Engineer: The target is a cupin domain-containing protein from Candidatus Kryptonia. The site is a patch of strands with neighboring loops and a helical edge, and the binder is a nanobody.

Target sequence: MKLTRWDKSYKPDVEELKNILRSEGMTPYIWMDEPGTYYGNHSHAFDEVRWVVSGKMRYGVNNEEFVLGPGDRLDLPAGTIHWARVEGDEPVVYLCASK

Starting nanobody: DVQLVESGGGLVQAGGSLRVSCAASGRTSDLAAVGWFRQAPGKEREFVAAIPRPNDGTYYADSVKGRFTISRDSAKNTVYLQMNSLKPEDTAVYYCAANEIIYGRRMTRPEKYSYWGQGTQVTVSS

Computed backbone of the complex, before any changes:
Amino acid sequence: MKLTRWDKSYKPDVEELKNILRSEGMTPYIWMDEPGTYYGNHSHAFDEVRWVVSGKMRYGVNNEEFVLGPGDRLDLPAGTIHWARVEGDEPVVYLCASK
Amino acid sequence: DVQLVESGGGLVQAGGSLRVSCAASGRTSDLAAVGWFRQAPGKEREFVAAIPRPNDGTYYADSVKGRFTISRDSAKNTVYLQMNSLKPEDTAVYYCAANEIIYGRRMTRPEKYSYWGQGTQVTVSS
């Protein structure tokens, strides 16, 4: 897996992030989850990218936990077991993309 | 803009099967969530099934679980609803709906969908 933190001085713009993902050959989808939403351990048969636009999402991967905030990107190889939970009291908006 | 067209409705006897289709056209590159809703006479529109993205997770109303299967052919921009073991209470106009955002646990809410088809009638006789 690969975790890339947002290093810009401006807030992430959803259309900018979608265009970046498309230039990488992926098809992005916008998701929104409300506080309290939890996705238990699972995996996918494909590589995928999760890219937070607003709010925060906590991930557990390989017995490690970390929080993605606005602009933070997580690249998950096919077969990577992970769980995810909305962090805090605000909704999270994020992009899910794959090839 | 985006147009959704349902097809495949008709009259079927109880216990029978029917497959309805939803073809999307126009500016479809931004569509994400696709689902089926239905409305019987004198009732509110209710959620039936949703497929938030290709090859990932499907959602069903409790009343249709184990009988209905939603699937998606992204190459054809088409979503299908296979309806098996049909009951008279499944009689309704079936509507295809779509949206640019997937609202995780809220995709059962009709107000979360911006695009709607005209509906296709499914009638299940006793």

How do they meet?

Analyst: Every structure here is computed, and each mutation's effect is inferred from a model's assessment of the interface, with nothing measured. Numbering runs sequentially along each chain rather than by an antibody scheme.

In the binder's CDR3, Ile102 and Gly104 pair their backbones with the target strand spanning Ile30 to Met32. CDR2 rests against target Tyr29 and Trp31, and CDR1's Asp30 forms a salt bridge with target Arg22. Each round is compared with the best design so far, the reference.

Engineer: What does N55D in CDR2 do?

Analyst: It is predicted to stabilize the complex greatly, and becomes the reference. Asparagine and aspartate both only graze target Phe46, so the contact changes lie elsewhere. Binder Arg53 gains a backbone hydrogen bond to target Trp31 and binder Pro54 settles against target Cys96, although binder Gly104 loses its bond with target Met32. The new charge may favor a better seating of CDR2.

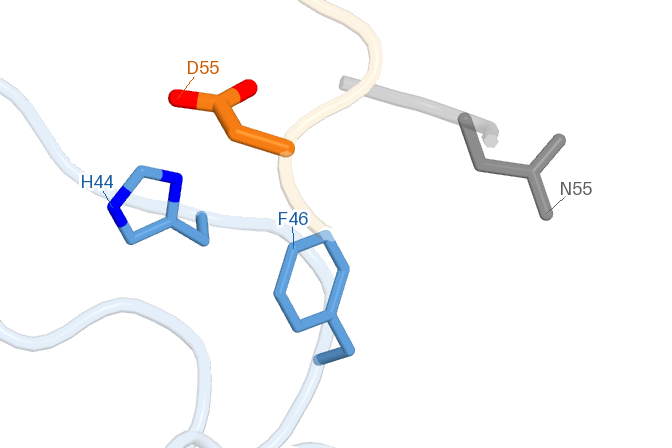
N55D near target His44 and Phe46, with the old binder laid onto the new pose, the old side chain gray, the new one orange and target residues blue. The close-ups each come from a single predicted structure, whose polar contacts are dashed; a bond that most other predictions lack is treated as absent in the text.

Engineer: And R53V, in the same loop?

Analyst: A large destabilization is predicted. Arginine lies against target Tyr29 and makes the backbone bond to target Trp31, while the valine variant has no reliable placement. A short, branched side chain probably cannot replace arginine's long reach across an aromatic ring.

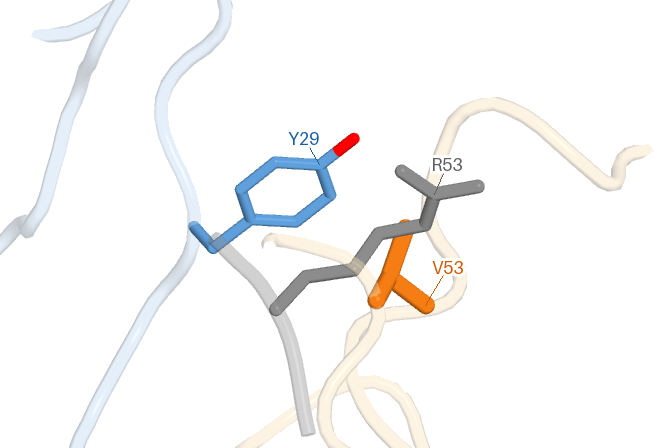
R53V beside target Tyr29, with the variant laid onto the earlier pose.

Engineer: How does L31E in CDR1 fare?

Analyst: It is predicted to destabilize the complex severely. Leucine only brushes target Tyr29, yet with glutamate the binding arrangement becomes uncertain. So light a contact explains little; perhaps leucine supports its own loop in a way a charged residue cannot.

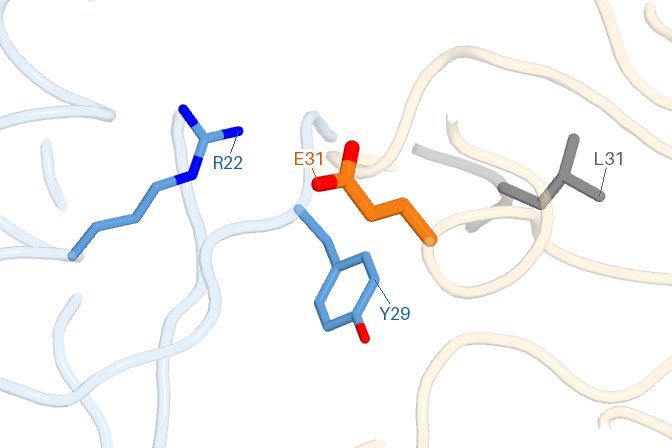
L31E with target Arg22 and Tyr29, the variant superimposed on the earlier pose.

Engineer: What about I102F in CDR3?

Analyst: The prediction is a much less stable complex. Phenylalanine keeps isoleucine's backbone bonds to target Ile30 and Met32 and its contact with Trp31. However, the CDR2 contacts gained with N55D disappear, and binder Arg105 leaves target Tyr39. The bulkier ring may fit only by displacing its neighbors.

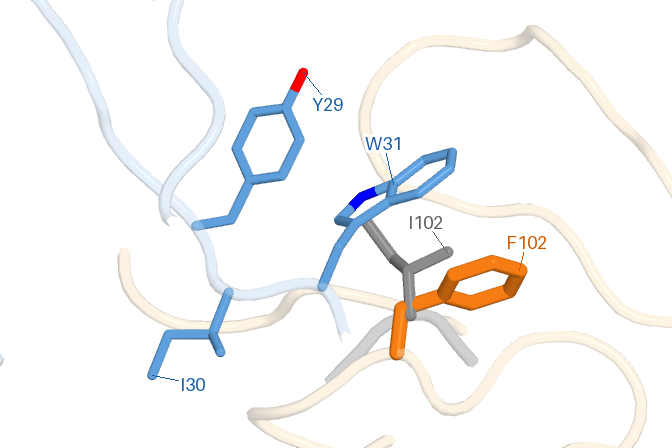
I102F with target Tyr29, Ile30 and Trp31.

Engineer: And I101L next door?

Analyst: This mutation is predicted to destabilize the complex sharply. Binder Ile101 nestles against target Ile30, whereas leucine leaves no trustworthy pose. The side chains are equal in size, so shape probably matters: isoleucine branches close to the backbone, which suits an extended strand.

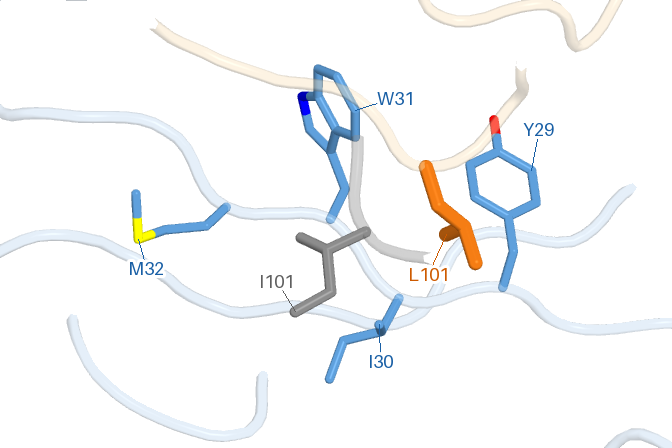
I101L with the target stretch from Tyr29 to Met32.

Engineer: What happens with P54L in CDR2?

Analyst: Strong destabilization is expected. Proline sits against target Cys96, while leucine meets target Tyr29 and Ser98. Neighboring binder residues pick up contacts with target Thr27 and Tyr29, but binder Arg53 loses its bond to target Trp31, and binder Arg105 its contact with target Tyr39. Proline's compact, rigid ring may hold the loop in a more favorable position.

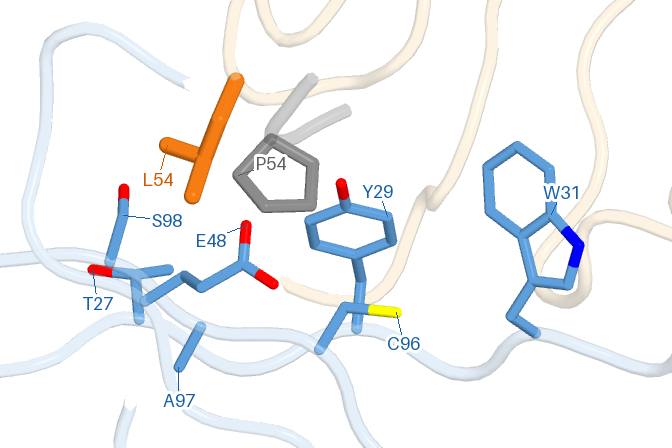
P54L among target residues including Tyr29, Trp31, Cys96 and Ser98.

Engineer: How about R53T?

Analyst: It is predicted to destabilize the complex. Threonine still touches target Tyr29, but the backbone bond to target Trp31 goes, as does binder Pro54's contact with target Cys96. Gains elsewhere with target Lys18, Phe46 and Met32 apparently do not compensate.

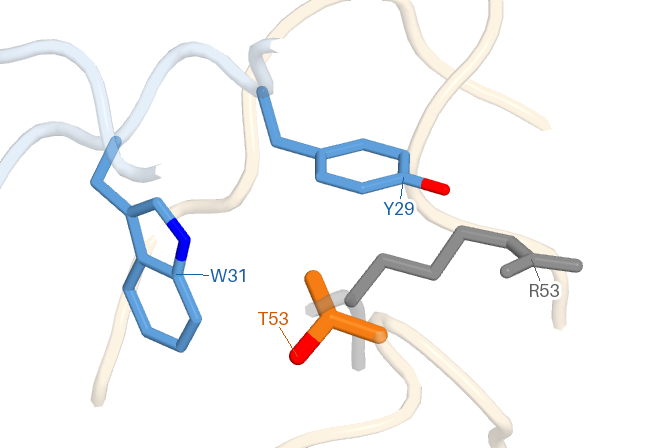
R53T with target Tyr29 and Trp31.

Engineer: What does G104L do in CDR3?

Analyst: The complex is predicted to be far less stable. Glycine lightly touches target Trp31, Met32, Asp33 and Tyr39, and with leucine the binder cannot be placed with confidence. There is probably too little room for a large side chain.

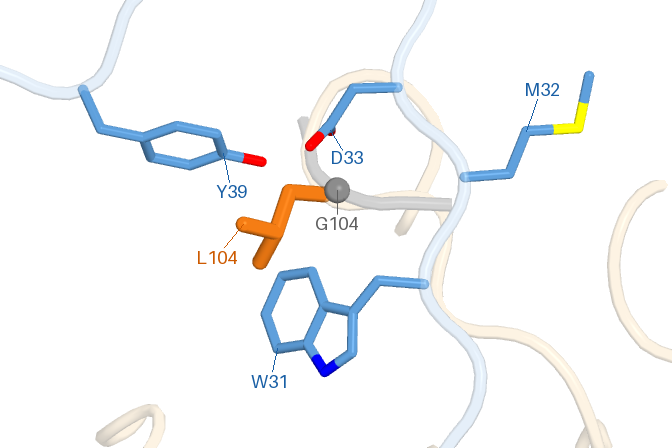
G104L near target Trp31, Met32, Asp33 and Tyr39, with the variant laid onto the earlier pose.

Engineer: And E100Y, also in CDR3?

Analyst: It is predicted to destabilize the complex greatly. Glutamate makes only glancing contact with target Ile30, and the tyrosine variant lacks a dependable pose. The contacts do not explain the loss.

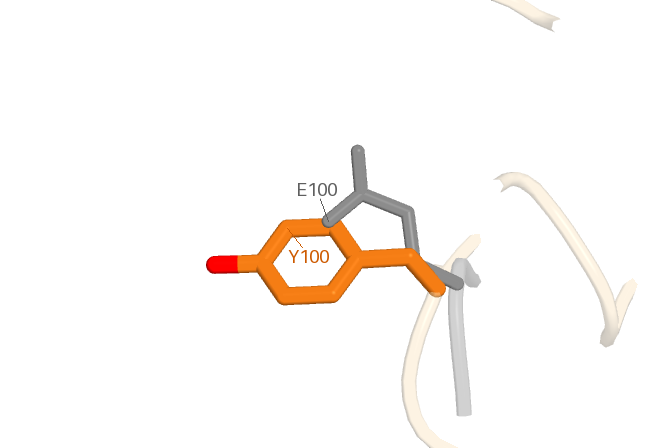
E100Y, with no target residue close enough to draw.

Engineer: What comes of P52I in CDR2?

Analyst: This one is predicted to stabilize the complex, making N55D+P52I the reference. Both residues lean on target Trp31, and isoleucine may cover its ring better or let the loop adjust. Binder Asp55 gains a hydrogen bond to target His44. The improvement comes despite that aspartate approaching the similarly charged target Glu48, and binder Arg105 leaving target Tyr39.

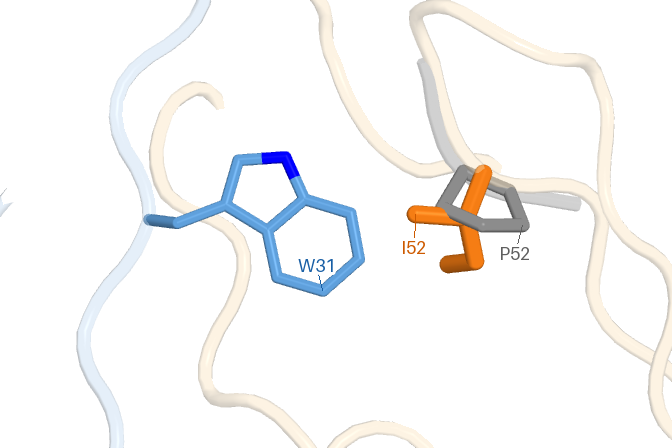
P52I beside target Trp31.

Engineer: How does I102V compare?

Analyst: Stabilization is predicted, and the reference becomes N55D+P52I+I102V. Valine preserves the backbone bonds to target Ile30 and Met32 and the packing against Trp31, while binder Asp30 adds a salt bridge to target Lys18. Taken with the phenylalanine result, this suggests that a compact, strand-friendly side chain fits best here.

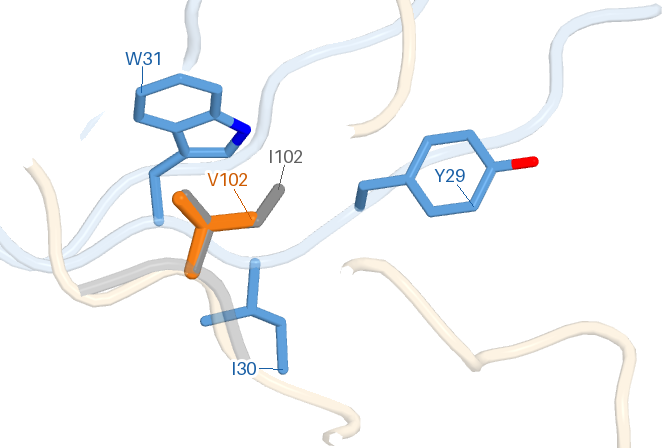
I102V with target Tyr29, Ile30 and Trp31.

Engineer: What about its neighbor, Y103M?

Analyst: It is predicted to destabilize the complex substantially. Either side chain contacts target Met32, but with methionine, binder Arg105 loses its hydrogen bond to the backbone of target Tyr38. The rigid aromatic ring may brace CDR3 better than a flexible chain.

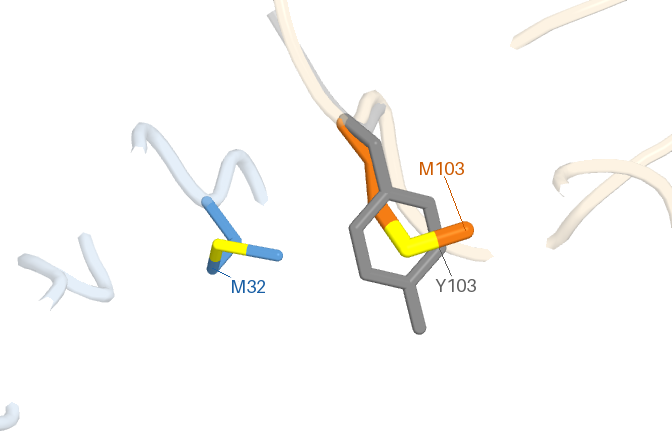
Y103M beside target Met32.

Engineer: And D56G in CDR2?

Analyst: Predicted stability falls. Aspartate has no persistent target contact, and glycine merely skims target Tyr29. Binder Ile52 and Asp55 gain contacts with target Tyr29 and Ser98 respectively, but binder Arg53 loses its bond to target Trp31, and binder Pro54 leaves target Tyr29 and Cys96. Glycine's flexibility may let the loop slip.

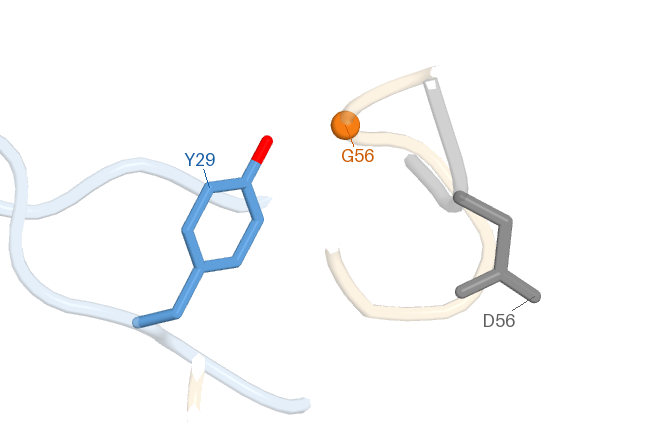
D56G near target Tyr29, with the old binder laid onto the new pose.

Engineer: What does R53V do on this reference?

Analyst: It is again predicted to destabilize the complex. Arginine now hydrogen-bonds to target Tyr29 as well as lying against it, and keeps the backbone bond to target Trp31. Valine holds no lasting contact. Its binder neighbors Pro54 and Asp55 trade target Cys96 and Phe46 for Thr27 and Tyr29, suggesting that arginine anchors the loop.

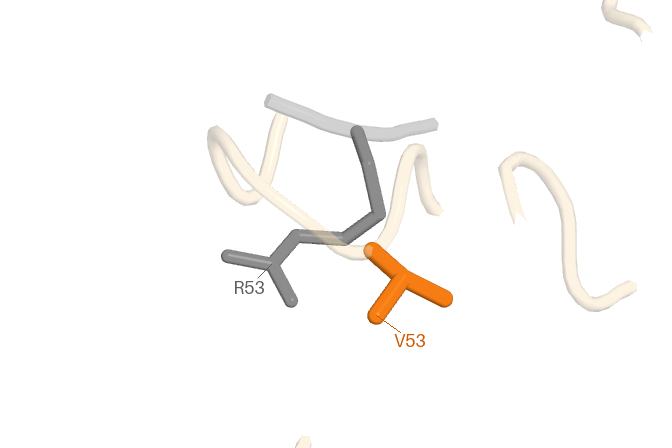
R53V, with the old binder laid onto the new pose and no target residue near enough to draw.

Engineer: How does A33I in CDR1 turn out?

Analyst: Destabilization is the prediction. Neither residue consistently touches the target, so the effect seems indirect. Binder Ile52 and Asp55 take up contact with target Tyr29, while binder Arg53 loses its packing there and its bond to target Trp31, and binder Pro54 leaves target Cys96. Extra bulk within the nanobody may nudge CDR2 aside.

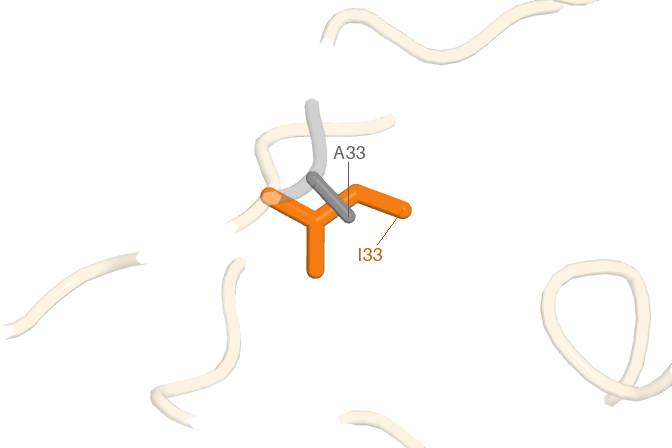
A33I, with no target residue within drawing range.

Engineer: And D30E?

Analyst: Predicted stability is essentially unchanged, so the reference keeps aspartate. Both acids form salt bridges with target Lys18 and Arg22 on the helix. The longer glutamate also nears target Glu15, whose like charge could offset any benefit of its reach.

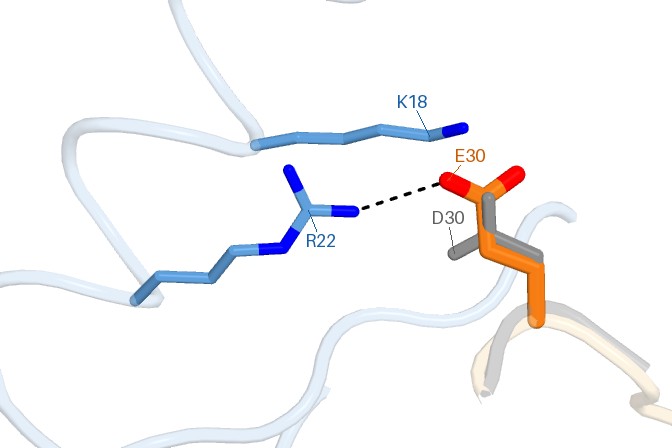
D30E with target Lys18 and Arg22.

Engineer: What about A32W in that loop?

Analyst: It is predicted to destabilize the complex heavily. Alanine's methyl group fits against target Tyr29, and tryptophan yields no convincing arrangement. The large ring probably crowds a spot where the proteins already sit close.

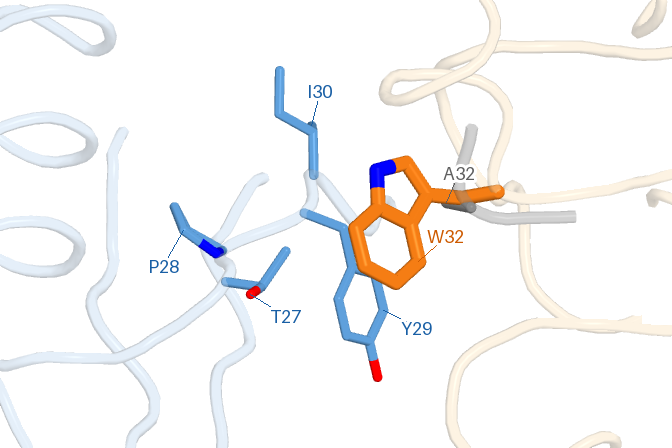
A32W with target Thr27, Pro28, Tyr29 and Ile30.

Engineer: What does S29D change in CDR1?

Analyst: The predicted effect is about neutral, and serine stays. Both residues only graze target Thr27 and Tyr29, consistent with a peripheral position where the added charge finds no partner.

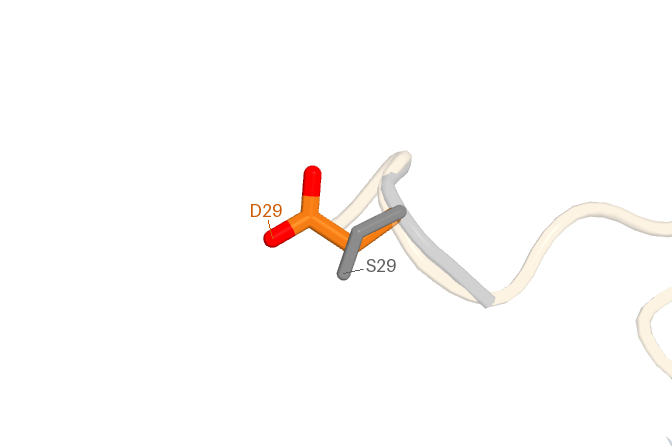
S29D, with no target residue close enough to show.

Engineer: And G104L on this reference?

Analyst: It is predicted to destabilize the complex strongly. Glycine here makes backbone hydrogen bonds with target Met32 and Asp33, which leucine exchanges for packing against target Trp31 and Tyr39. Binder Arg53 gains a bond to target Thr27, but binder Pro54, Asp55 and Arg105 lose their respective contacts with target Cys96, Phe46 and Tyr38. The side chain seems to wedge the backbones apart.

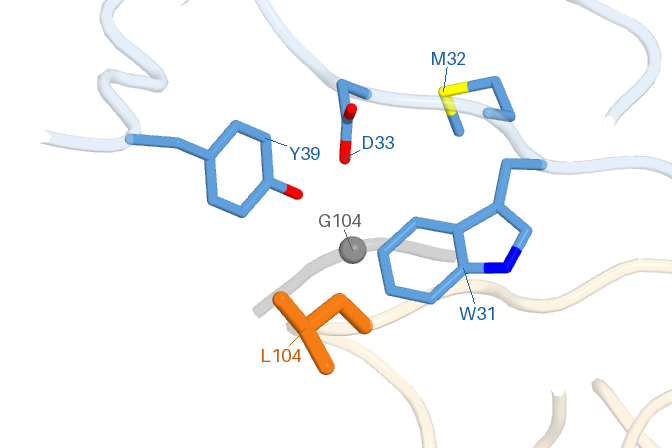
G104L with target Trp31, Met32, Asp33 and Tyr39.

Engineer: Which design comes out best overall?

Analyst: N55D+P52I+I102V, which has a confidently modelled interface and is predicted to form a far more stable complex than the starting nanobody.

Final sequence: DVQLVESGGGLVQAGGSLRVSCAASGRTSDLAAVGWFRQAPGKEREFVAAIIRPDDGTYYADSVKGRFTISRDSAKNTVYLQMNSLKPEDTAVYYCAANEIVYGRRMTRPEKYSYWGQGTQVTVSS

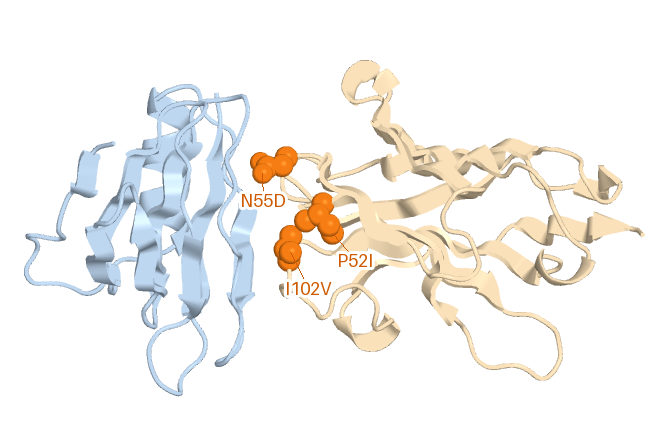
The whole final complex, with the target pale blue, the binder pale orange and the side chains changed by N55D+P52I+I102V as orange spheres.

Engineer: So what does this target want from a binder?

Analyst: The predictions favor a CDR3 that pairs its backbone with the target strand from Ile30 to Asp33. In the binder, that means isoleucine at 101, compact valine at 102, tyrosine at 103 and glycine at 104. Binder Arg105 and Arg106 reach the backbone of target Tyr38 and the charge of target Glu34, though no round tests them.

In CDR2, they favor hydrophobic Ile52 against target Trp31, long Arg53 across target Tyr29, rigid Pro54 against target Cys96 and acidic Asp55 near target His44. In CDR1, either acid at 30 suits target Lys18 and Arg22, and small Ala32 suits target Tyr29.

They disfavor added bulk at binder positions 32, 33, 54, 102 and 104, and short branched residues at 53. Binder Leu31, Glu100 and Asp56 also look worth keeping despite having little or no target contact. New contacts are no assurance of better predicted binding, especially when they come at the cost of backbone bonds or the seating of CDR2.